# Nanobody mutants against a DUF493 protein

The target is a DUF493 domain-containing protein from Bacteroidota.

Target sequence: MKDVFEGLKEKLQDQEWPAVYFFKFVCPNDNETVAKVVAHFNEESEIEYHNSRTGKYVSVSVKELMLDVDSIIDIYQKVATIKGVIAL

Starting nanobody, numbered sequentially along the chain: EVQLVESGGGLVKPGGSLRLSCAASGRTFSDSIMAWFRQAPGKEREFVSAILPDGETEYADSVKGRFTISRDNAKNSLYLQMNSLRAEDTAVYYCAAARDPFLLILPRVWDYWGQGTLVTVSS

Predicted complex (target, then binder):
Amino acid sequence: MKDVFEGLKEKLQDQEWPAVYFFKFVCPNDNETVAKVVAHFNEESEIEYHNSRTGKYVSVSVKELMLDVDSIIDIYQKVATIKGVIAL
Amino acid sequence: EVQLVESGGGLVKPGGSLRLSCAASGRTFSDSIMAWFRQAPGKEREFVSAILPDGETEYADSVKGRFTISRDNAKNSLYLQMNSLRAEDTAVYYCAAARDPFLLILPRVWDYWGQGTLVTVSS
């Protein structure tokens, strides 16, 4: 039981693709970390930023057309390697 | 090591309110991300809400506006205020903790779990 995404993959396969998918990440509030996250998305994607109340974190919301479930999981896997970033 | 114990579950009528508590033991509570999950009979455990160490909160769409997560670091306690309860909210509610749960909705990324407390919403 090492595939942490198994349940999410099953849930996502129940809907039709392509479709717009909403990603949300909470990042340490530093430019390098935020840049690493946004680099995985198309430049045309809708991205919104909100600082936490303390300013310690910034949330990054991305609305992007995703072709299939595997592409969504790939983004999560890549972002998971970025220290301190939490997907919502 | 962190130990989590839920309480406050019970029977409540639709439209009612209930407050769940989770007592945490261990010296890392204030640095942990805390969450509530729930599991209805025959269903997979699902994300309800999370609160970050700095107080930022997230909610599943199904509970936004009705549930409020909070934490009291001095008492090492996590709370879930549940208002406007519906039959669909019937489940065992679990407290969870992790240092780095890279995707909050995935149960398998949470390091510590309580035993659960049953909430039944029924006429």
């Amino acid at each position: 039981m090492k595939d942490v995404f198994e349940g999410l993959k099953e849930k996502l396969q129940d809907q039709e693709w392509p479709a717009v998918y909403f990603f949300k990440f909470v990042c340490p509030n530093d430019n390098e970390t935020v840049a690493k996250v946004v680099a995985h998305f198309n430049e045309e994607s809708e991205i919104e930023y909100h600082n936490s109340r303390t300013g310690k974190y910034v949330s990054v919301s991305v609305k992007e057309l995703m072709l299939d479930v595997d592409s969504i999981i790939d983004i999560y896997q890549k972002v998971a390697t970025i220290k301190g970033v939490i997907a919502l | 090591e962190v130990q989590l114990v839920e309480s406050g579950g019970g029977l409540v009528k639709p439209g009612g309110s209930l407050r769940l508590s989770c007592a945490a033991s261990g010296r890392t509570f204030s640095d942990s991300i805390m969450a509530w999950f729930r599991q209805a009979p025959g269903k997979e455990r699902e994300f309800v809400s999370a609160i970050l160490p700095d107080g930022e909160t997230e909610y599943a769409d199904s509970v936004k506006g009705r549930f409020t997560i909070s934490r009291d670091n001095a008492k090492n306690s996590l709370y879930l205020q549940m208002n406007s309860l519906r039959a669909e909210d019937t489940a065992v509610y679990y407290c969870a903790a992790a240092r780095d749960p890279f995707l909050l909705i995935l149960p398998r990324v949470w390091d510590y779990w309580g035993q659960g407390t049953l909430v039944t919403v029924s006429s």

All structures and binding effects here are computed predictions, not experimental findings.

## I105T/V109A

Does I105T/V109A, in the binder's CDR3 loop, make the complex less stable?

Result: No, it is predicted to be more stable, and this mutant becomes the working design. I105 only grazes target L8, whereas T105 rests against target L88. Position 109 brushes target V4 either way, and binder D54 gains a salt bridge to target K56 and a hydrogen bond to target Y57. Neither mutation can be credited alone.

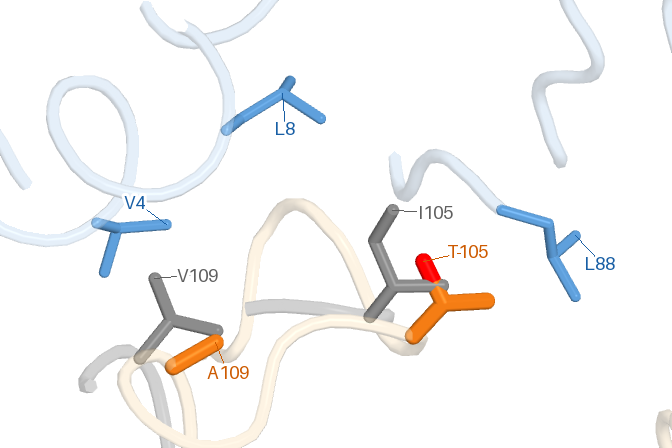
I105T/V109A, with old side chains gray, new ones orange, and target V4, L8 and L88 blue. Only one of the repeated predictions is pictured each time, with dashes for its possible hydrogen bonds; only those that persist from model to model count as bonds in the text.

## E56T

Is binding worse or better with E56T, in CDR2?

Result: Worse, by prediction. Glutamate lies against target Y57, while the shorter threonine hardly reaches it or target S52. Binder D54 also trades its bonds to target K56 and Y57 for one to target T54, which may contribute.

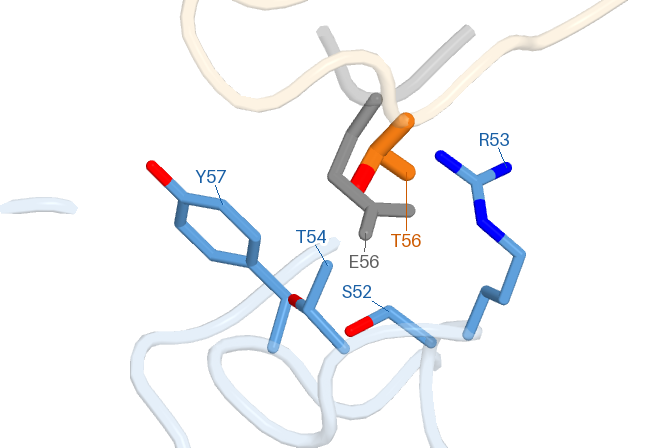
E56T beside target S52, R53, T54 and Y57.

## T105Y

Should the CDR3 mutant T105Y bind worse than the working design?

Result: Yes, it is expected to bind far worse. Both side chains meet target L88, while several CDR2 contacts rearrange. The aromatic ring may be too bulky here, though the contacts do not explain so large a loss.

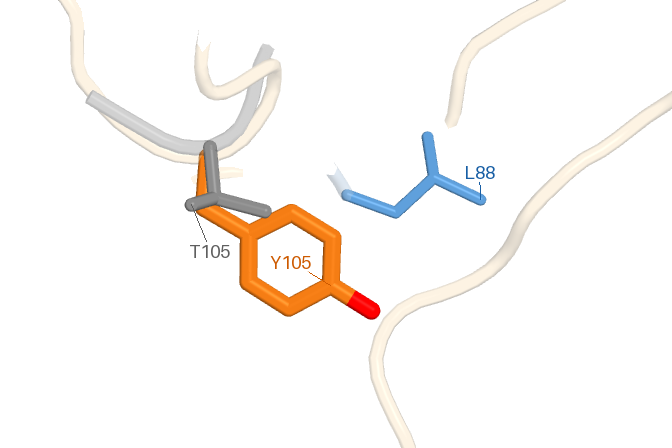
T105Y beside target L88.

## D54E/F102S

Does D54E/F102S, spanning CDR2 and CDR3, improve binding?

Result: No, predicted binding weakens. F102 nestles among target F5, Y76, V79, A80, V85, I86 and A87, with a backbone hydrogen bond to the last. Serine loses that bond and scarcely touches this hydrophobic pocket. E54 stays against target Y57 but loses aspartate's salt bridge and hydrogen bond, so either mutation could be responsible.

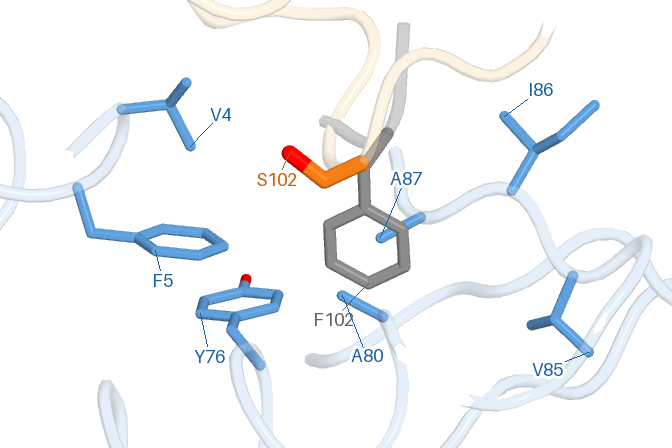
F102S among target F5, Y76, A80, V85, I86 and A87.

## L104W

How does L104W, in CDR3, rank against the working design?

Result: Far below it in predicted binding. Tryptophan keeps leucine's contacts with target I86 and L88 and the backbone bond to target A87, so local contacts offer no explanation. Its bulk may shift the binder, since D54 loses its bonds to target K56 and Y57.

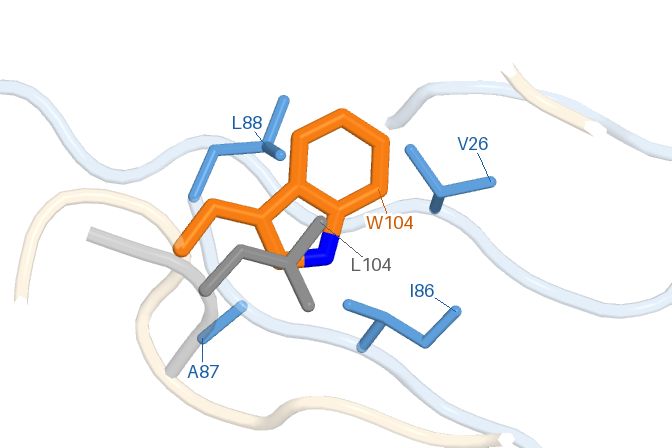
L104W beside target V26, I86, A87 and L88.

## E56D

Does the CDR2 mutant E56D bind more tightly than the working design?

Result: No, less tightly in the model. Aspartate leaves target Y57 and hydrogen-bonds to target S52 and the target R53 backbone, while binder D54 loses its bonds to target K56 and Y57. With charge unchanged, glutamate's length seems to matter.

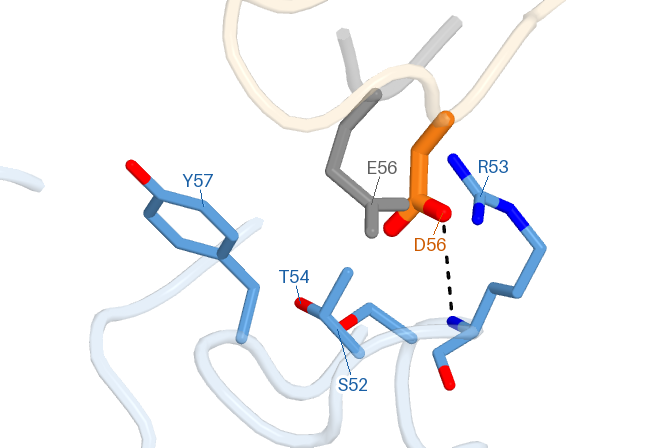
E56D beside target S52, R53, T54 and Y57.

## F102W/R108K

Does F102W/R108K, in CDR3, destabilize the complex?

Result: Yes, predicted stability falls sharply. Beforehand, F102 fills the hydrophobic pocket and R108 leans on target V4. The mutant cannot be placed reliably, so its contacts are unknown. Tryptophan may overfill the pocket, but its effect cannot be separated from the lysine's.

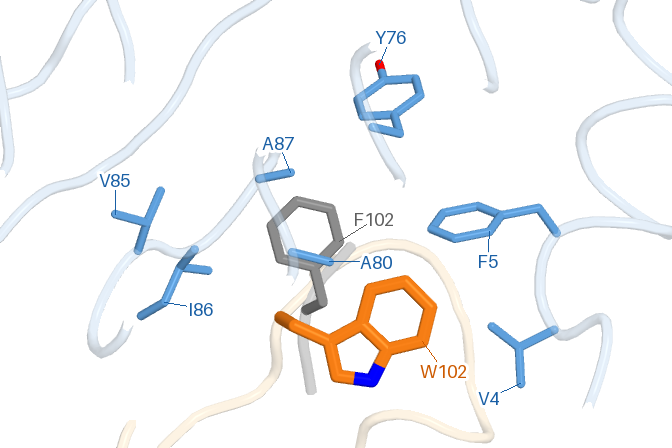
F102W with target F5, Y76, A80, V85, I86 and A87.

## R108F

Is binding better or worse with R108F, in CDR3?

Result: Predicted binding is worse. Phenylalanine keeps arginine's contact with target V4 and adds target G7. However, binder D54 loses its salt bridge and binder L103 leaves target L88, which may outweigh the extra packing.

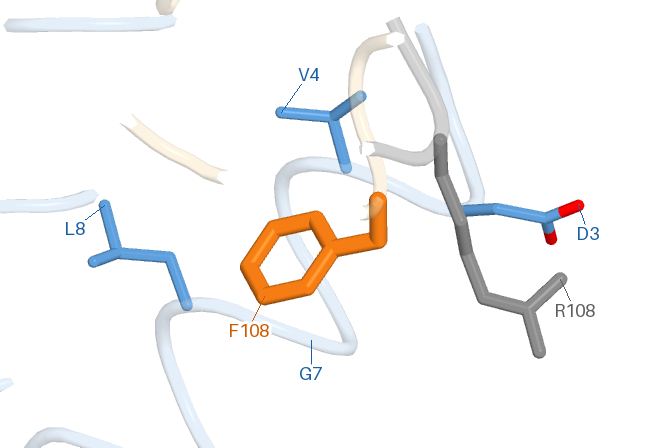
R108F beside target D3, V4, G7 and L8.

## D54I/F102W

Should D54I/F102W, in CDR2 and CDR3, bind worse than the working design?

Result: Yes, it is predicted to bind far worse, and no trustworthy bound structure emerges. Isoleucine cannot make aspartate's polar bonds to target K56 and Y57. Both mutants containing W102 fare very poorly, which suggests a size limit in the pocket without isolating it.

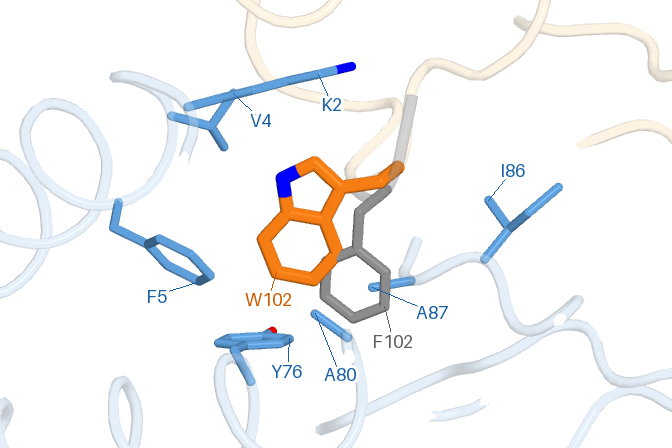
F102W with target V4, F5, Y76, A80, I86 and A87.

## P101A/L103I

Is P101A/L103I, in CDR3, an improvement?

Result: Yes, computed binding improves, and both mutations join the working design. Position 101 skims target I86 either way. L103 contacts target Y76, A87 and L88, whereas I103 sits against target F5 and Y76. Isoleucine's branching may suit those rings, though alanine could also contribute. The gain comes despite binder L52 leaving target Y57 and binder E58 losing its salt bridge to target K24.

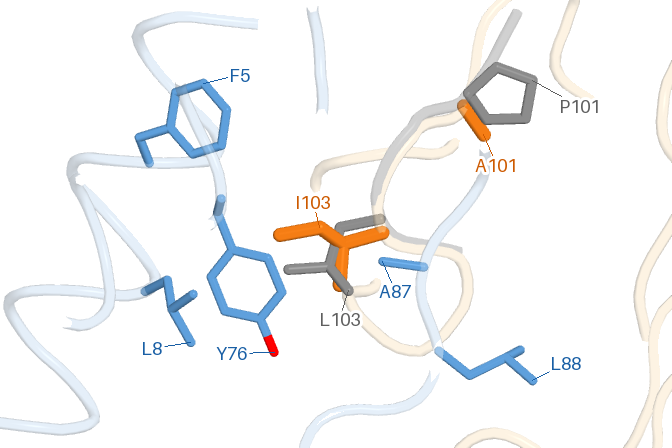
P101A/L103I with target F5, L8, Y76, A87 and L88.

## E56T/F102T

Where does E56T/F102T, in CDR2 and CDR3, rank against the working design?

Result: Far below it in predicted binding, with no dependable placement on the target. Beforehand, E56 touches target Y57 and hydrogen-bonds to target S52 and T54, while F102 occupies the pocket. Threonine is probably too short for either role.

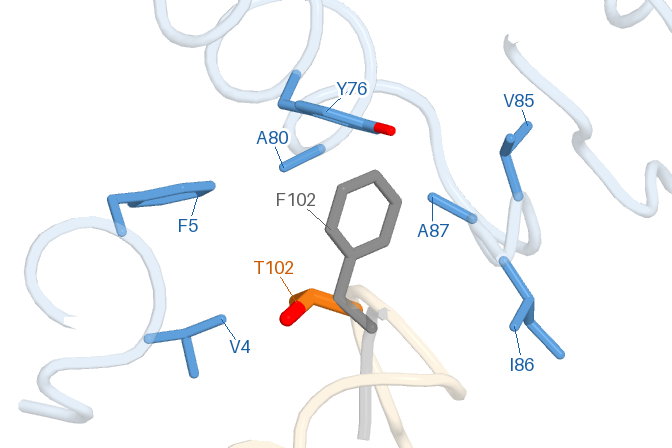
F102T with target F5, Y76, A80, V85, I86 and A87.

## D54T

Does D54T, in CDR2, tighten binding?

Result: No, modelled binding loosens. Aspartate forms a salt bridge with target K56 and a hydrogen bond with target Y57, whereas neutral threonine merely grazes that tyrosine. Binder E58 regains its bridge to target K24, apparently without compensating.

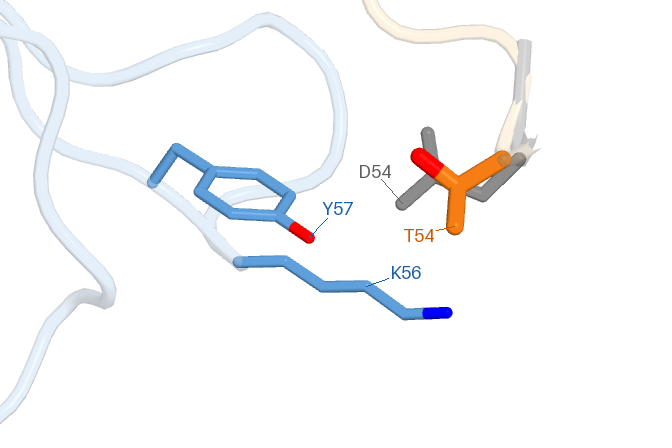
D54T beside target K56 and Y57.

## T105L/R108S

Does T105L/R108S, in CDR3, make the association less stable?

Result: Yes, much less stable by prediction. Leucine retains threonine's contact with target L88, but serine gives up arginine's contact with target G7 and only brushes target D3 and V4. Binder D54 also loses its salt bridge. Contacts are gained elsewhere, so the size of the drop is not fully explained.

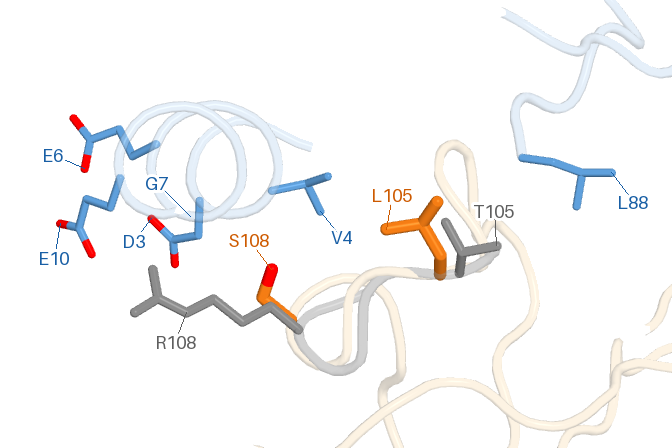
T105L/R108S with target D3, V4, G7 and L88.

## I103L/L104Q

Is binding worse or better with I103L/L104Q, in CDR3?

Result: Far worse in the prediction, which leaves the mutant's position uncertain. Beforehand, I103 meets target F5 and Y76, and L104 meets target I86 and L88. Earlier designs accommodate L103, so polar glutamine on a hydrophobic surface is the likelier cause, though it is not tested alone.

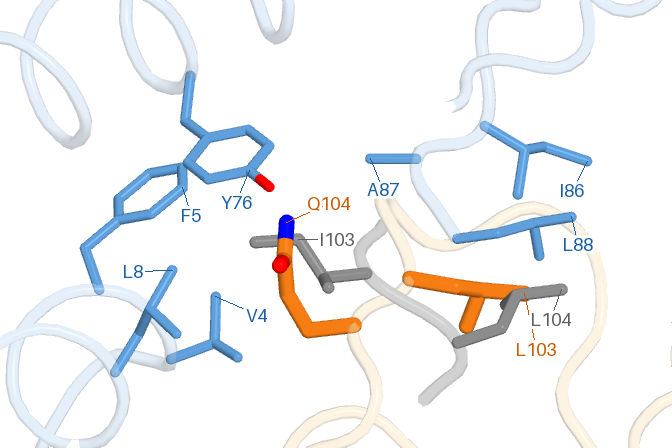
I103L/L104Q with target F5, Y76, I86, A87 and L88.

## E56D on the updated design

With A101 and I103 now in place, should E56D bind worse than the working design?

Result: Yes, it is expected to bind far worse. Aspartate keeps a hydrogen bond to target S52 but loses target T54 and Y57. Binder D54 again loses its bonds to target K56 and Y57, suggesting that glutamate's reach helps position CDR2.

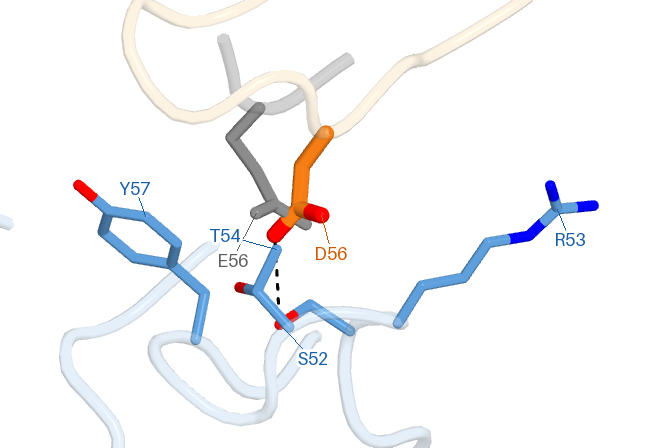
E56D beside target S52, R53, T54 and Y57.

## E58Q

Does E58Q, in CDR2, improve binding?

Result: Yes, predicted binding improves, and Q58 enters the working design. Both residues lie against target V26 and L88. With the bridge to target K24 already absent, a neutral amide may cost less to bury on this hydrophobic patch. The gain survives the loss of binder D54's salt bridge and binder F102's contact with target M1.

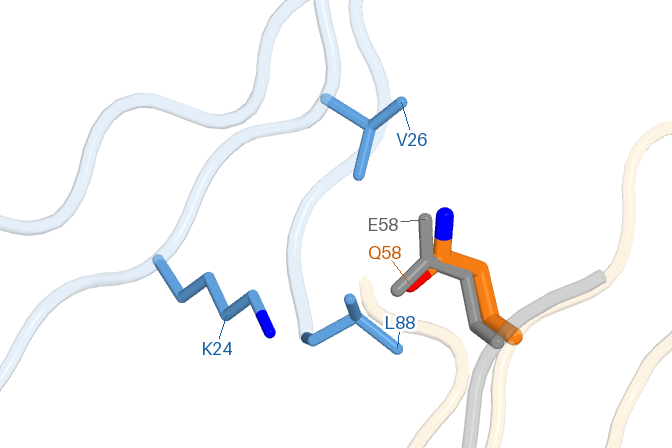
E58Q beside target K24, V26 and L88.

## I103Y/L106W

How does I103Y/L106W, in CDR3, compare with the working design?

Result: It ranks lower in computed binding. Y103 keeps target Y76 but exchanges target F5 for target L8, A87 and L88. Where L106 meets only target L8, W106 adds target V4, G7 and K11, hydrogen-bonding to that valine's backbone. Binder F47 leaves target L88, so the added bulk may displace the framework.

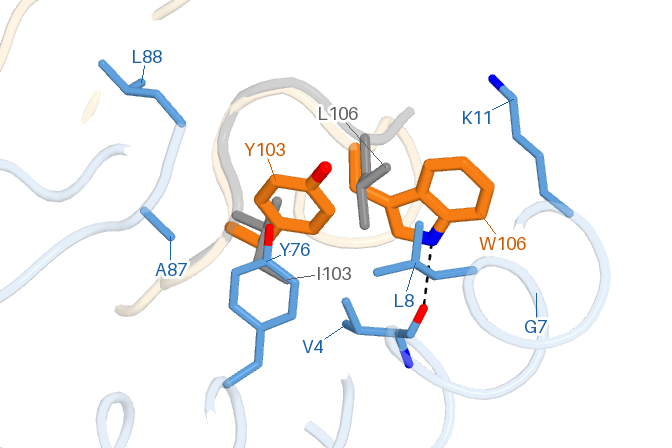
I103Y/L106W with target V4, G7, L8, K11, Y76, A87 and L88.

## L52Y/F102D

Does L52Y/F102D, in CDR2 and CDR3, bind more tightly than the working design?

Result: No, predicted binding is far weaker, and no reliable complex is obtained. Beforehand, both L52 and F102 touch target I86. Burying aspartate's charge in the hydrophobic pocket is probably costly, although the larger tyrosine may also interfere.

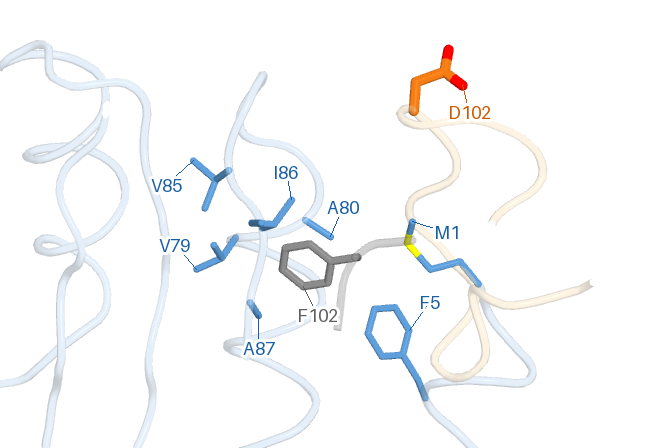
F102D overlaid on the working design's pose, with target F5, V79, A80, V85, I86 and A87.

## Q58R

Does Q58R, in CDR2, make the complex less stable?

Result: Yes, modelled stability drops steeply. Arginine keeps glutamine's contacts with target V26 and L88, but binder F47 loses target L88. Its length and positive charge near target K24 may be unfavorable, though the contacts alone explain little.

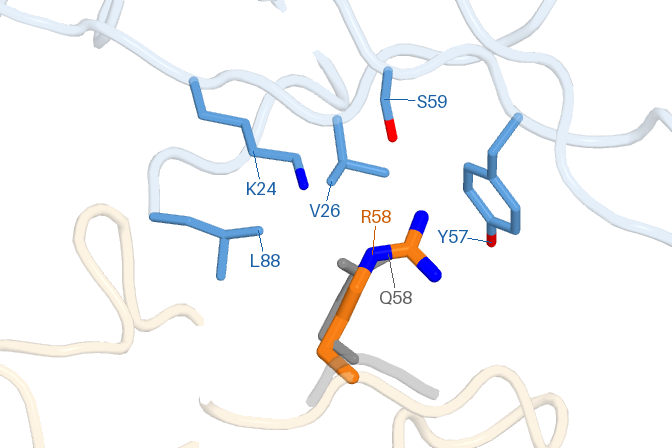
Q58R beside target K24, V26, Y57, S59 and L88.

## The final design and what this target wants

The best design carries E58Q/P101A/L103I/I105T/V109A. It is predicted to bind far better than the start, with a confidently modelled interface.

Final sequence: EVQLVESGGGLVKPGGSLRLSCAASGRTFSDSIMAWFRQAPGKEREFVSAILPDGETQYADSVKGRFTISRDNAKNSLYLQMNSLRAEDTAVYYCAAARDAFILTLPRAWDYWGQGTLVTVSS

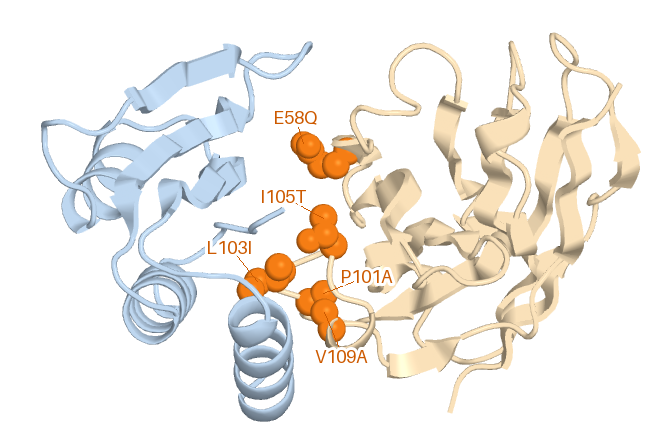
The final complex, with the target pale blue, the binder pale orange and side chains that differ from the start as orange spheres.

The predictions favor a closely fitted, mostly hydrophobic CDR3. Binder F102 fills the pocket between the target's helices and its V85–A87 loop segment, binder L104 covers target I86 and L88, and both make backbone hydrogen bonds to target A87. Moderate sizes suit their neighbors: I103 against target F5 and Y76, T105 against target L88, and L106 against target L8.

In CDR2, the predictions favor D54 and the longer E56 beside target Y57, and neutral Q58 over target V26 and L88. They also favor keeping binder R108, since every mutant replacing it ranks lower.

They argue against shortening binder position 56, putting charge at 58, or adding bulky rings at 104 or 105. Paired mutations also suggest avoiding any tested replacement of F102, or a polar residue at 104. On this target, additional contacts alone do not ensure better predicted binding.